Side-chain substitutions in a minibinder against a Burkholderia histidine kinase

Target, a Burkholderia histidine kinase or possibly one domain of it: MGKFSVRTVFAYDWPLTLAGMEHIAASGSAIELVGVYSTTPELVASFGVVDCDVVLADYSMRGDRRFDGIALFEWLRRTRPDVGIVALVADESPVILRSILAYGGVSIVSKFDEVGHIVTAIHSGYSGGCYLSPLVRRAIESSCEGEPTKLSAREIEVIRLYLAGIPIKTIAERLNKGKQTVSAQKISAMKKLGVNNDVELVQHAAGLGLGLVPVRSGSARANARHVARLDE

Starting binder, 79 residues: NKKKKKKKLKREFPNLLWILFILYEKLLKRNNKKQKKKAKQFKKMIKALIKGKDDEEKIKKAIKKAKRLKKKLKKALKQ

Computed backbone of the complex, before any changes:
Amino acid sequence: MGKFSVRTVFAYDWPLTLAGMEHIAASGSAIELVGVYSTTPELVASFGVVDCDVVLADYSMRGDRRFDGIALFEWLRRTRPDVGIVALVADESPVILRSILAYGGVSIVSKFDEVGHIVTAIHSGYSGGCYLSPLVRRAIESSCEGEPTKLSAREIEVIRLYLAGIPIKTIAERLNKGKQTVSAQKISAMKKLGVNNDVELVQHAAGLGLGLVPVRSGSARANARHVARLDE
Amino acid sequence: NKKKKKKKLKREFPNLLWILFILYEKLLKRNNKKQKKKAKQFKKMIKALIKGKDDEEKIKKAIKKAKRLKKKLKKALKQ
């Protein structure tokens, strides 16, 4: 009976995941994919050609530096305030999730929630609402505003030493632990923090209550405020 | 009873496919040489799951394969 659909642009930089969204749209979800883009410049260029109700975009999608992360959402809100915004997130830390939420008017859906939540968020965005999927809601609610992420004492110690530029081998020696154990603790901590690489780890260190800005010893250049120098 | 069971299968399979795509993407982002061959195999298996699911019995078989593949992907991500 109802032929209603939400005209949706999907921006995601992995081809197999793009195909997954096309399959979901084809399965009677009342979503019409009017554009699918793998980079932020392509997405931005599309607004001269494509009319849509909602943009569904991967938070970590890479493009030129103008339109990464929050900057993309800021541009959309400024230039297309009529378009709903749904951010897809992975294992992002509560700090990142709160930053997106504090910006306002952005629905947030975890990639690891049931796919039906993506559909719900798209429809909510069409109606001018702000939807948080269960994993996102749980992460925000279990972490009171201003409360740091719950890393174990061991994980905190490893991360602080790593951000100070001390190599994993040396950290293992200092802590009297195996190198594999320290590496697993770093990986576990990064997973809990929702970061996928060392650059993201450094970028979020201050907001995560870690407070480390290492300076590379013996280098002709100190670069303590932007990227922690991993010890050589 | 049949309608309820068919509706559950129609909901479960797309959700499993989505999760497989996300886990596969995560595996590829690790850029791990040891997992390069496994990633190629995972891609083939995921693509095979998409094809030809037009009756209940095929969907049931695909769900079982997808659940096994999900476990394999999670194990690979832990390595």

The site combines a helical face of the target, including L16, T17, G20 and I24, with nearby Y12 and the loop residues W14 and K111 to E114. The binder meets it mainly through its first helix. Binder W18 lies against target T17, M21, I24, L88, V115 and I118 and hydrogen-bonds to the K111 backbone. Binder E25 forms a salt bridge with the same lysine. All structures and binding changes here are computed, not measured. Each step modifies the working design, meaning the best so far, and substitutions always refer to the binder.

With I50→M in place, the target is predicted to be engaged better than by the starting design. I50, in the second helix, has no steady contact, whereas methionine reaches target A19. Its longer, flexible side chain probably bridges a gap to this small nonpolar residue. The substitution is carried forward.

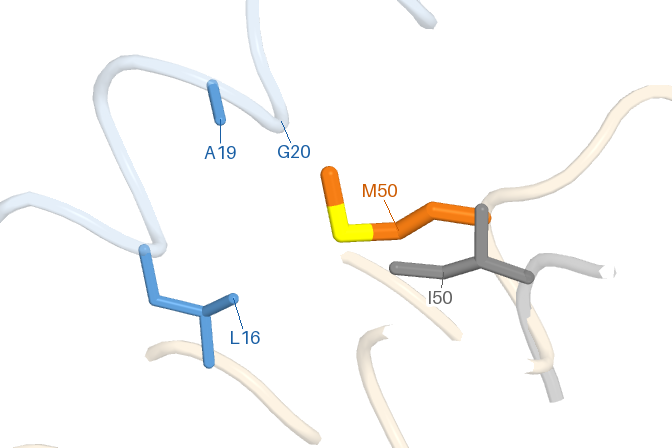
I50→M near target L16, A19 and G20, with the old side chain gray, the new one orange and target residues blue. These views use one predicted model apiece and draw its polar contacts as dashes; some don't hold up in repeat predictions, and the text doesn't count them.

For the L28→V and I46→W variant, the modelled interface binds worse. Position 28, in the first helix, still touches target W14, but position 46, in the second, moves from target L16 to A19. The pose shifts, and first-helix contacts with target T17, M21 and H23 are lost, although binder K29 gains a salt bridge to target D13. The bulky tryptophan may displace the binder, but its effect cannot be separated from that of valine. Neither is kept.

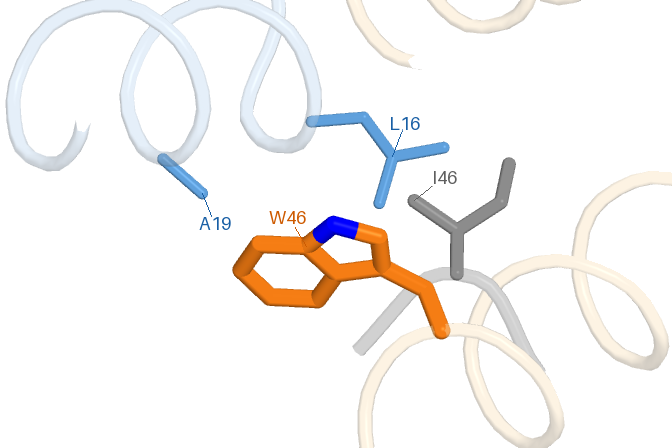
I46→W near target L16 and A19.

The next step, K29→H, lowers predicted affinity. Both side chains rest on target W14, and histidine removes a close approach between the lysine and the like-charged target K111. The contacts do not explain the decline, and K29 stays.

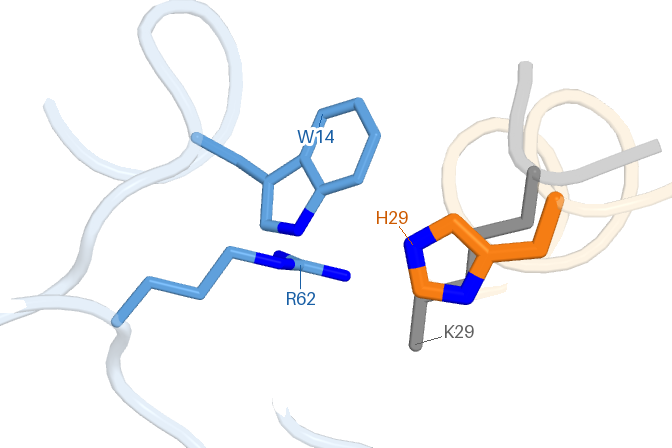
K29→H near target W14 and R62.

With K8→R and M50→L in place, predicted engagement is far worse than for the working design. The model finds no reliable placement for the binder. K8, in the first helix, has no steady contact, so loss of methionine's reach toward target A19 is a plausible cause, though an unproven one. Both are discarded.

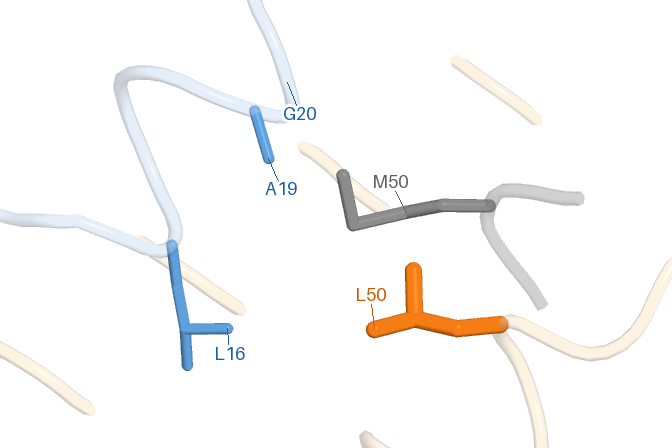
M50→L near target L16, A19 and G20.

The N15→R and Y24→A variant is predicted to bind far worse. Its position on the target becomes uncertain. In the working design, binder N15 lies against target E114 and hydrogen-bonds to the V115 backbone, while binder Y24 covers target L16. Arginine may not reproduce the short amide's geometry, and alanine offers little surface to the leucine. Both original residues stay.

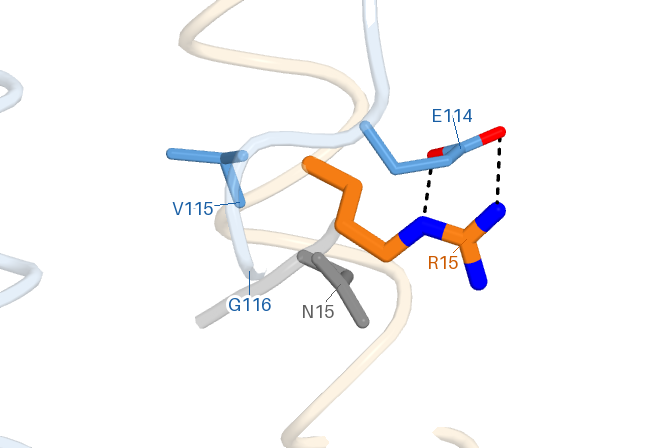
N15→R near target E114, V115 and G116.

Combining I46→L with M50→K sharply reduces predicted affinity. No dependable complex emerges. The original residues meet target L16 and A19, respectively. Leucine changes the branching at one nonpolar contact and lysine brings a charge to the other, so either could disturb the fit. The pair is dropped.

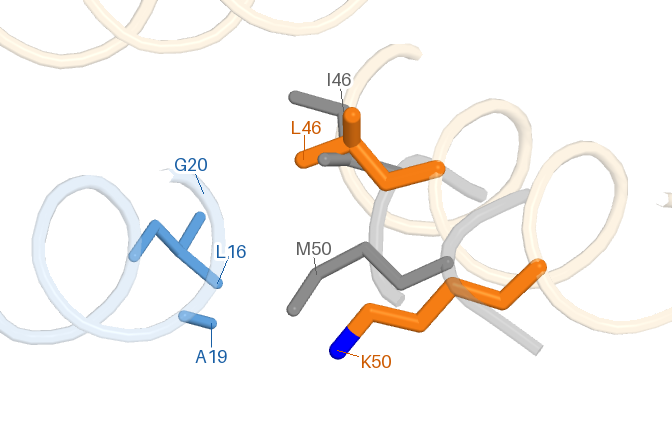
I46→L and M50→K near target L16, A19 and G20.

With N15→S and K47→Y in place, the target is expected to be engaged far less well. The binding arrangement is again unresolved. Serine may be too short to keep asparagine's bond to the target V115 backbone, and tyrosine replaces a flexible second-helix lysine that lies along target L16. Both replacements of N15 fare badly, but each has a companion that could be responsible. The working design is unchanged.

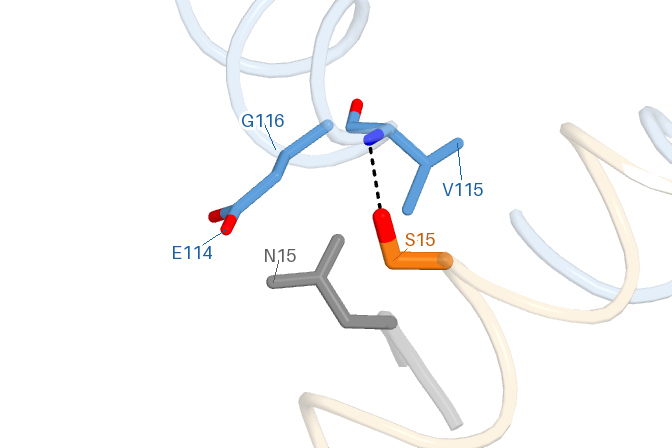
N15→S near target E114, V115 and G116.

For the F21→L and E25→I variant, computed binding is far worse. The model cannot place the binder with confidence. Binder F21 ordinarily covers target L16, T17 and G20, while E25 hydrogen-bonds to target Y12 and W14 and pairs with K111. Isoleucine can supply none of these polar interactions, which could account for the result, although leucine's share is unknown. Neither is adopted.

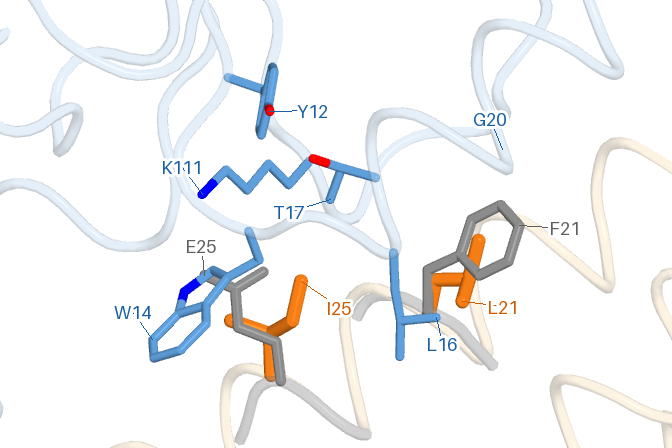
F21→L and E25→I near target Y12, W14, L16, T17, G20 and K111.

On its own, F21→Y causes a large fall in predicted affinity. It too leaves no trustworthy pose. The only addition is a hydroxyl, suggesting that the surface around target L16, T17 and G20 lacks either room or a hydrogen-bond partner for it. Tyrosine is not kept.

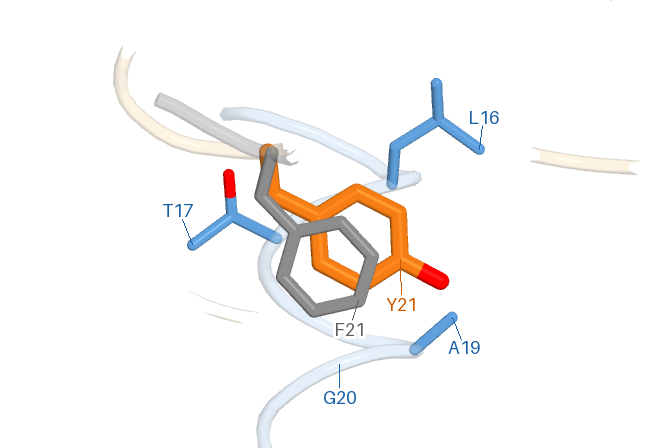
F21→Y near target L16, T17, A19 and G20.

With F21→L and Y24→H in place, predicted engagement is far better than for the working design. Binder L21 retains the contacts with target L16, T17 and G20, and H24 stays on L16. Binder P14 and L17 now reach target I24, and binder K43 reaches L16. The smaller side chains may let the helices settle closer together. Leucine is evidently tolerated at 21, which points toward E25→I in the earlier pairing. Both substitutions are carried forward.

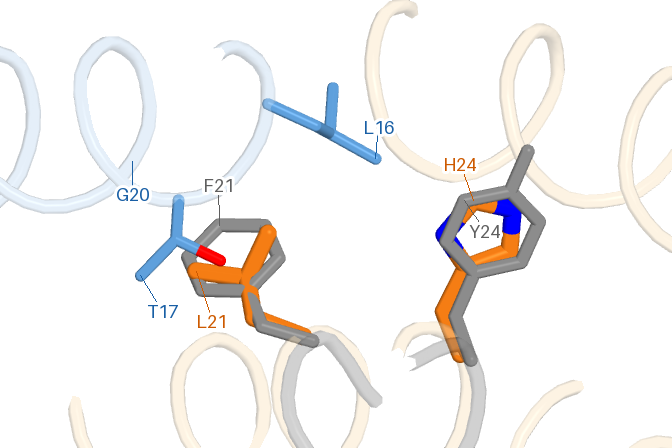
F21→L and Y24→H near target L16, T17 and G20.

The F13→S and L49→H variant binds far worse in the model. Both original residues only graze target H23; histidine still does, while serine has no steady contact. Binder K47 and M50 lose target L16, and M50 also loses G20. F13 and L49 may support the packing between the binder's first and second helices, a role less suited to polar residues. Both are retained.

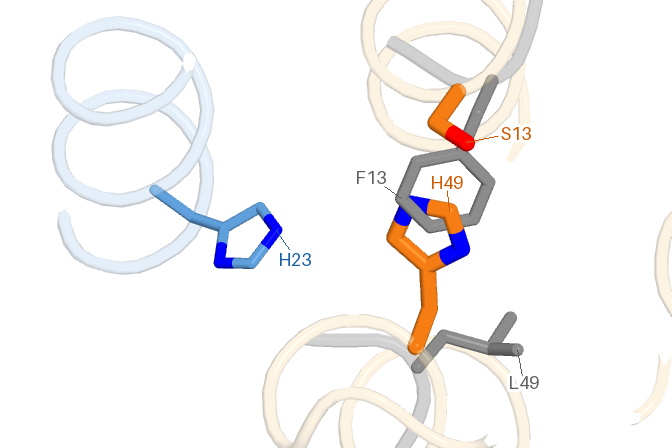
F13→S and L49→H near target H23.

The reversion L21→F greatly weakens predicted affinity. Phenylalanine touches target L16 and G20 but not T17. Binder P14 and L17 lose target I24, and binder W18 loses M21. This isolates a benefit of leucine when H24 is present, probably because the larger, rigid ring holds the binder away from the target helix. L21 stays.

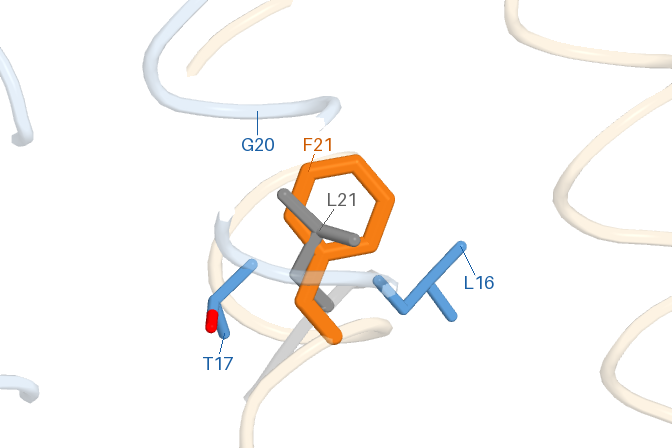
L21→F near target L16, T17 and G20.

With L21→N and E25→V in place, modelled engagement is far worse. No convincing complex forms. Asparagine puts a polar amide where leucine covers target L16, T17 and G20, and valine removes the carboxylate serving target Y12, W14 and K111. Either mismatch could suffice, and both are discarded.

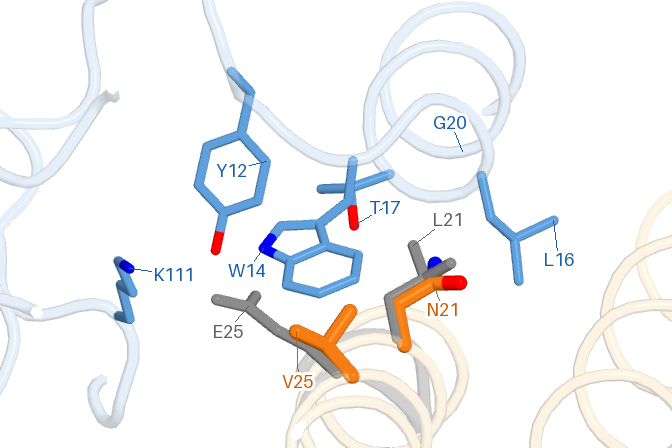
L21→N and E25→V, laid onto the working design's pose, near target Y12, W14, L16, T17, G20 and K111.

For the L21→I and L28→A variant, predicted binding is worse. Isoleucine keeps target L16 and T17 but misses G20, while alanine still touches target W14. Binder P14 and L17 lose target I24, and binder E25 loses its salt bridge and approaches the like-charged target D13. Branching nearer the backbone at 21, or reduced bulk at 28, may reseat the helix. Neither is kept.

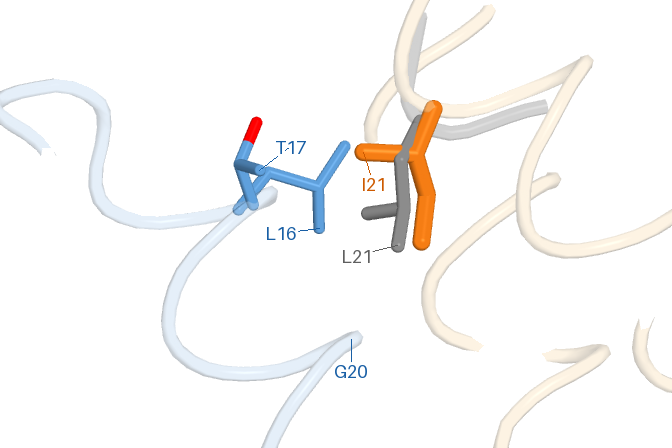
L21→I near target L16, T17 and G20.

Introducing P14→N with L69→I improves predicted affinity. Asparagine, in the first helix, preserves proline's contact with target I24 and adds a hydrogen bond to S27, which proline's side chain cannot make. Binder K29 also no longer sits close to target K111. Position 69, in the third helix, has no steady contact before or after. The new bond is a plausible explanation, but the substitutions are not tested separately. Both are carried forward.

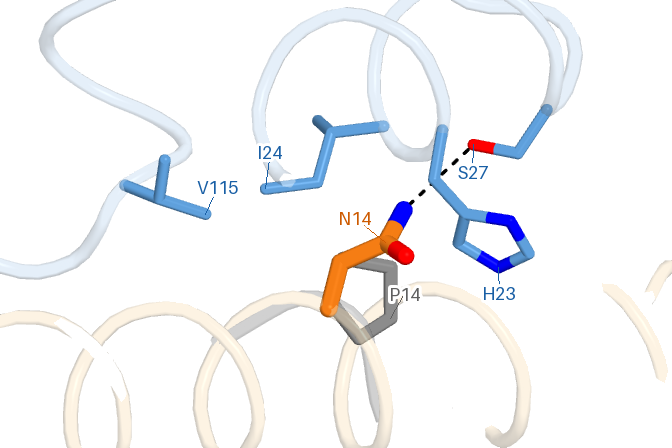
P14→N near target H23, I24, S27 and V115.

The best design overall therefore carries P14→N, F21→L, Y24→H, I50→M and L69→I. It is predicted to bind far better than the starting design, with a confidently modelled interface.

Final binder: NKKKKKKKLKREFNNLLWILLILHEKLLKRNNKKQKKKAKQFKKMIKALMKGKDDEEKIKKAIKKAKRIKKKLKKALKQ

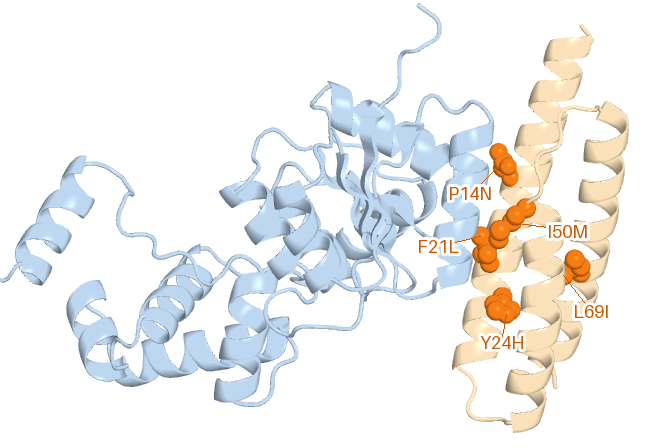
The final complex, with the target pale blue, the binder pale orange and side chains that differ from the start as orange spheres.

The predictions favor a closely fitted nonpolar center with polar contacts around it. On the binder, W18 lies among hydrophobic target residues, although it is never varied. Position 21 does best with leucine against target L16, T17 and G20. Methionine at 50 reaches target A19 and its neighbors, while binder H24, K43, I46 and K47 surround target L16, and binder L28 and K29 cover target W14. The favored polar groups are short amides at 14 and 15, for target S27 and the V115 backbone, and a carboxylate at 25, for target Y12, W14 and K111.

The clearest changes to avoid are aromatic rings at 21 and histidine at 29. Paired substitutions also argue, less conclusively, against nonpolar residues at 25, smaller ones at 28, polar ones at 13 and 49, and replacing N15, I46 or M50.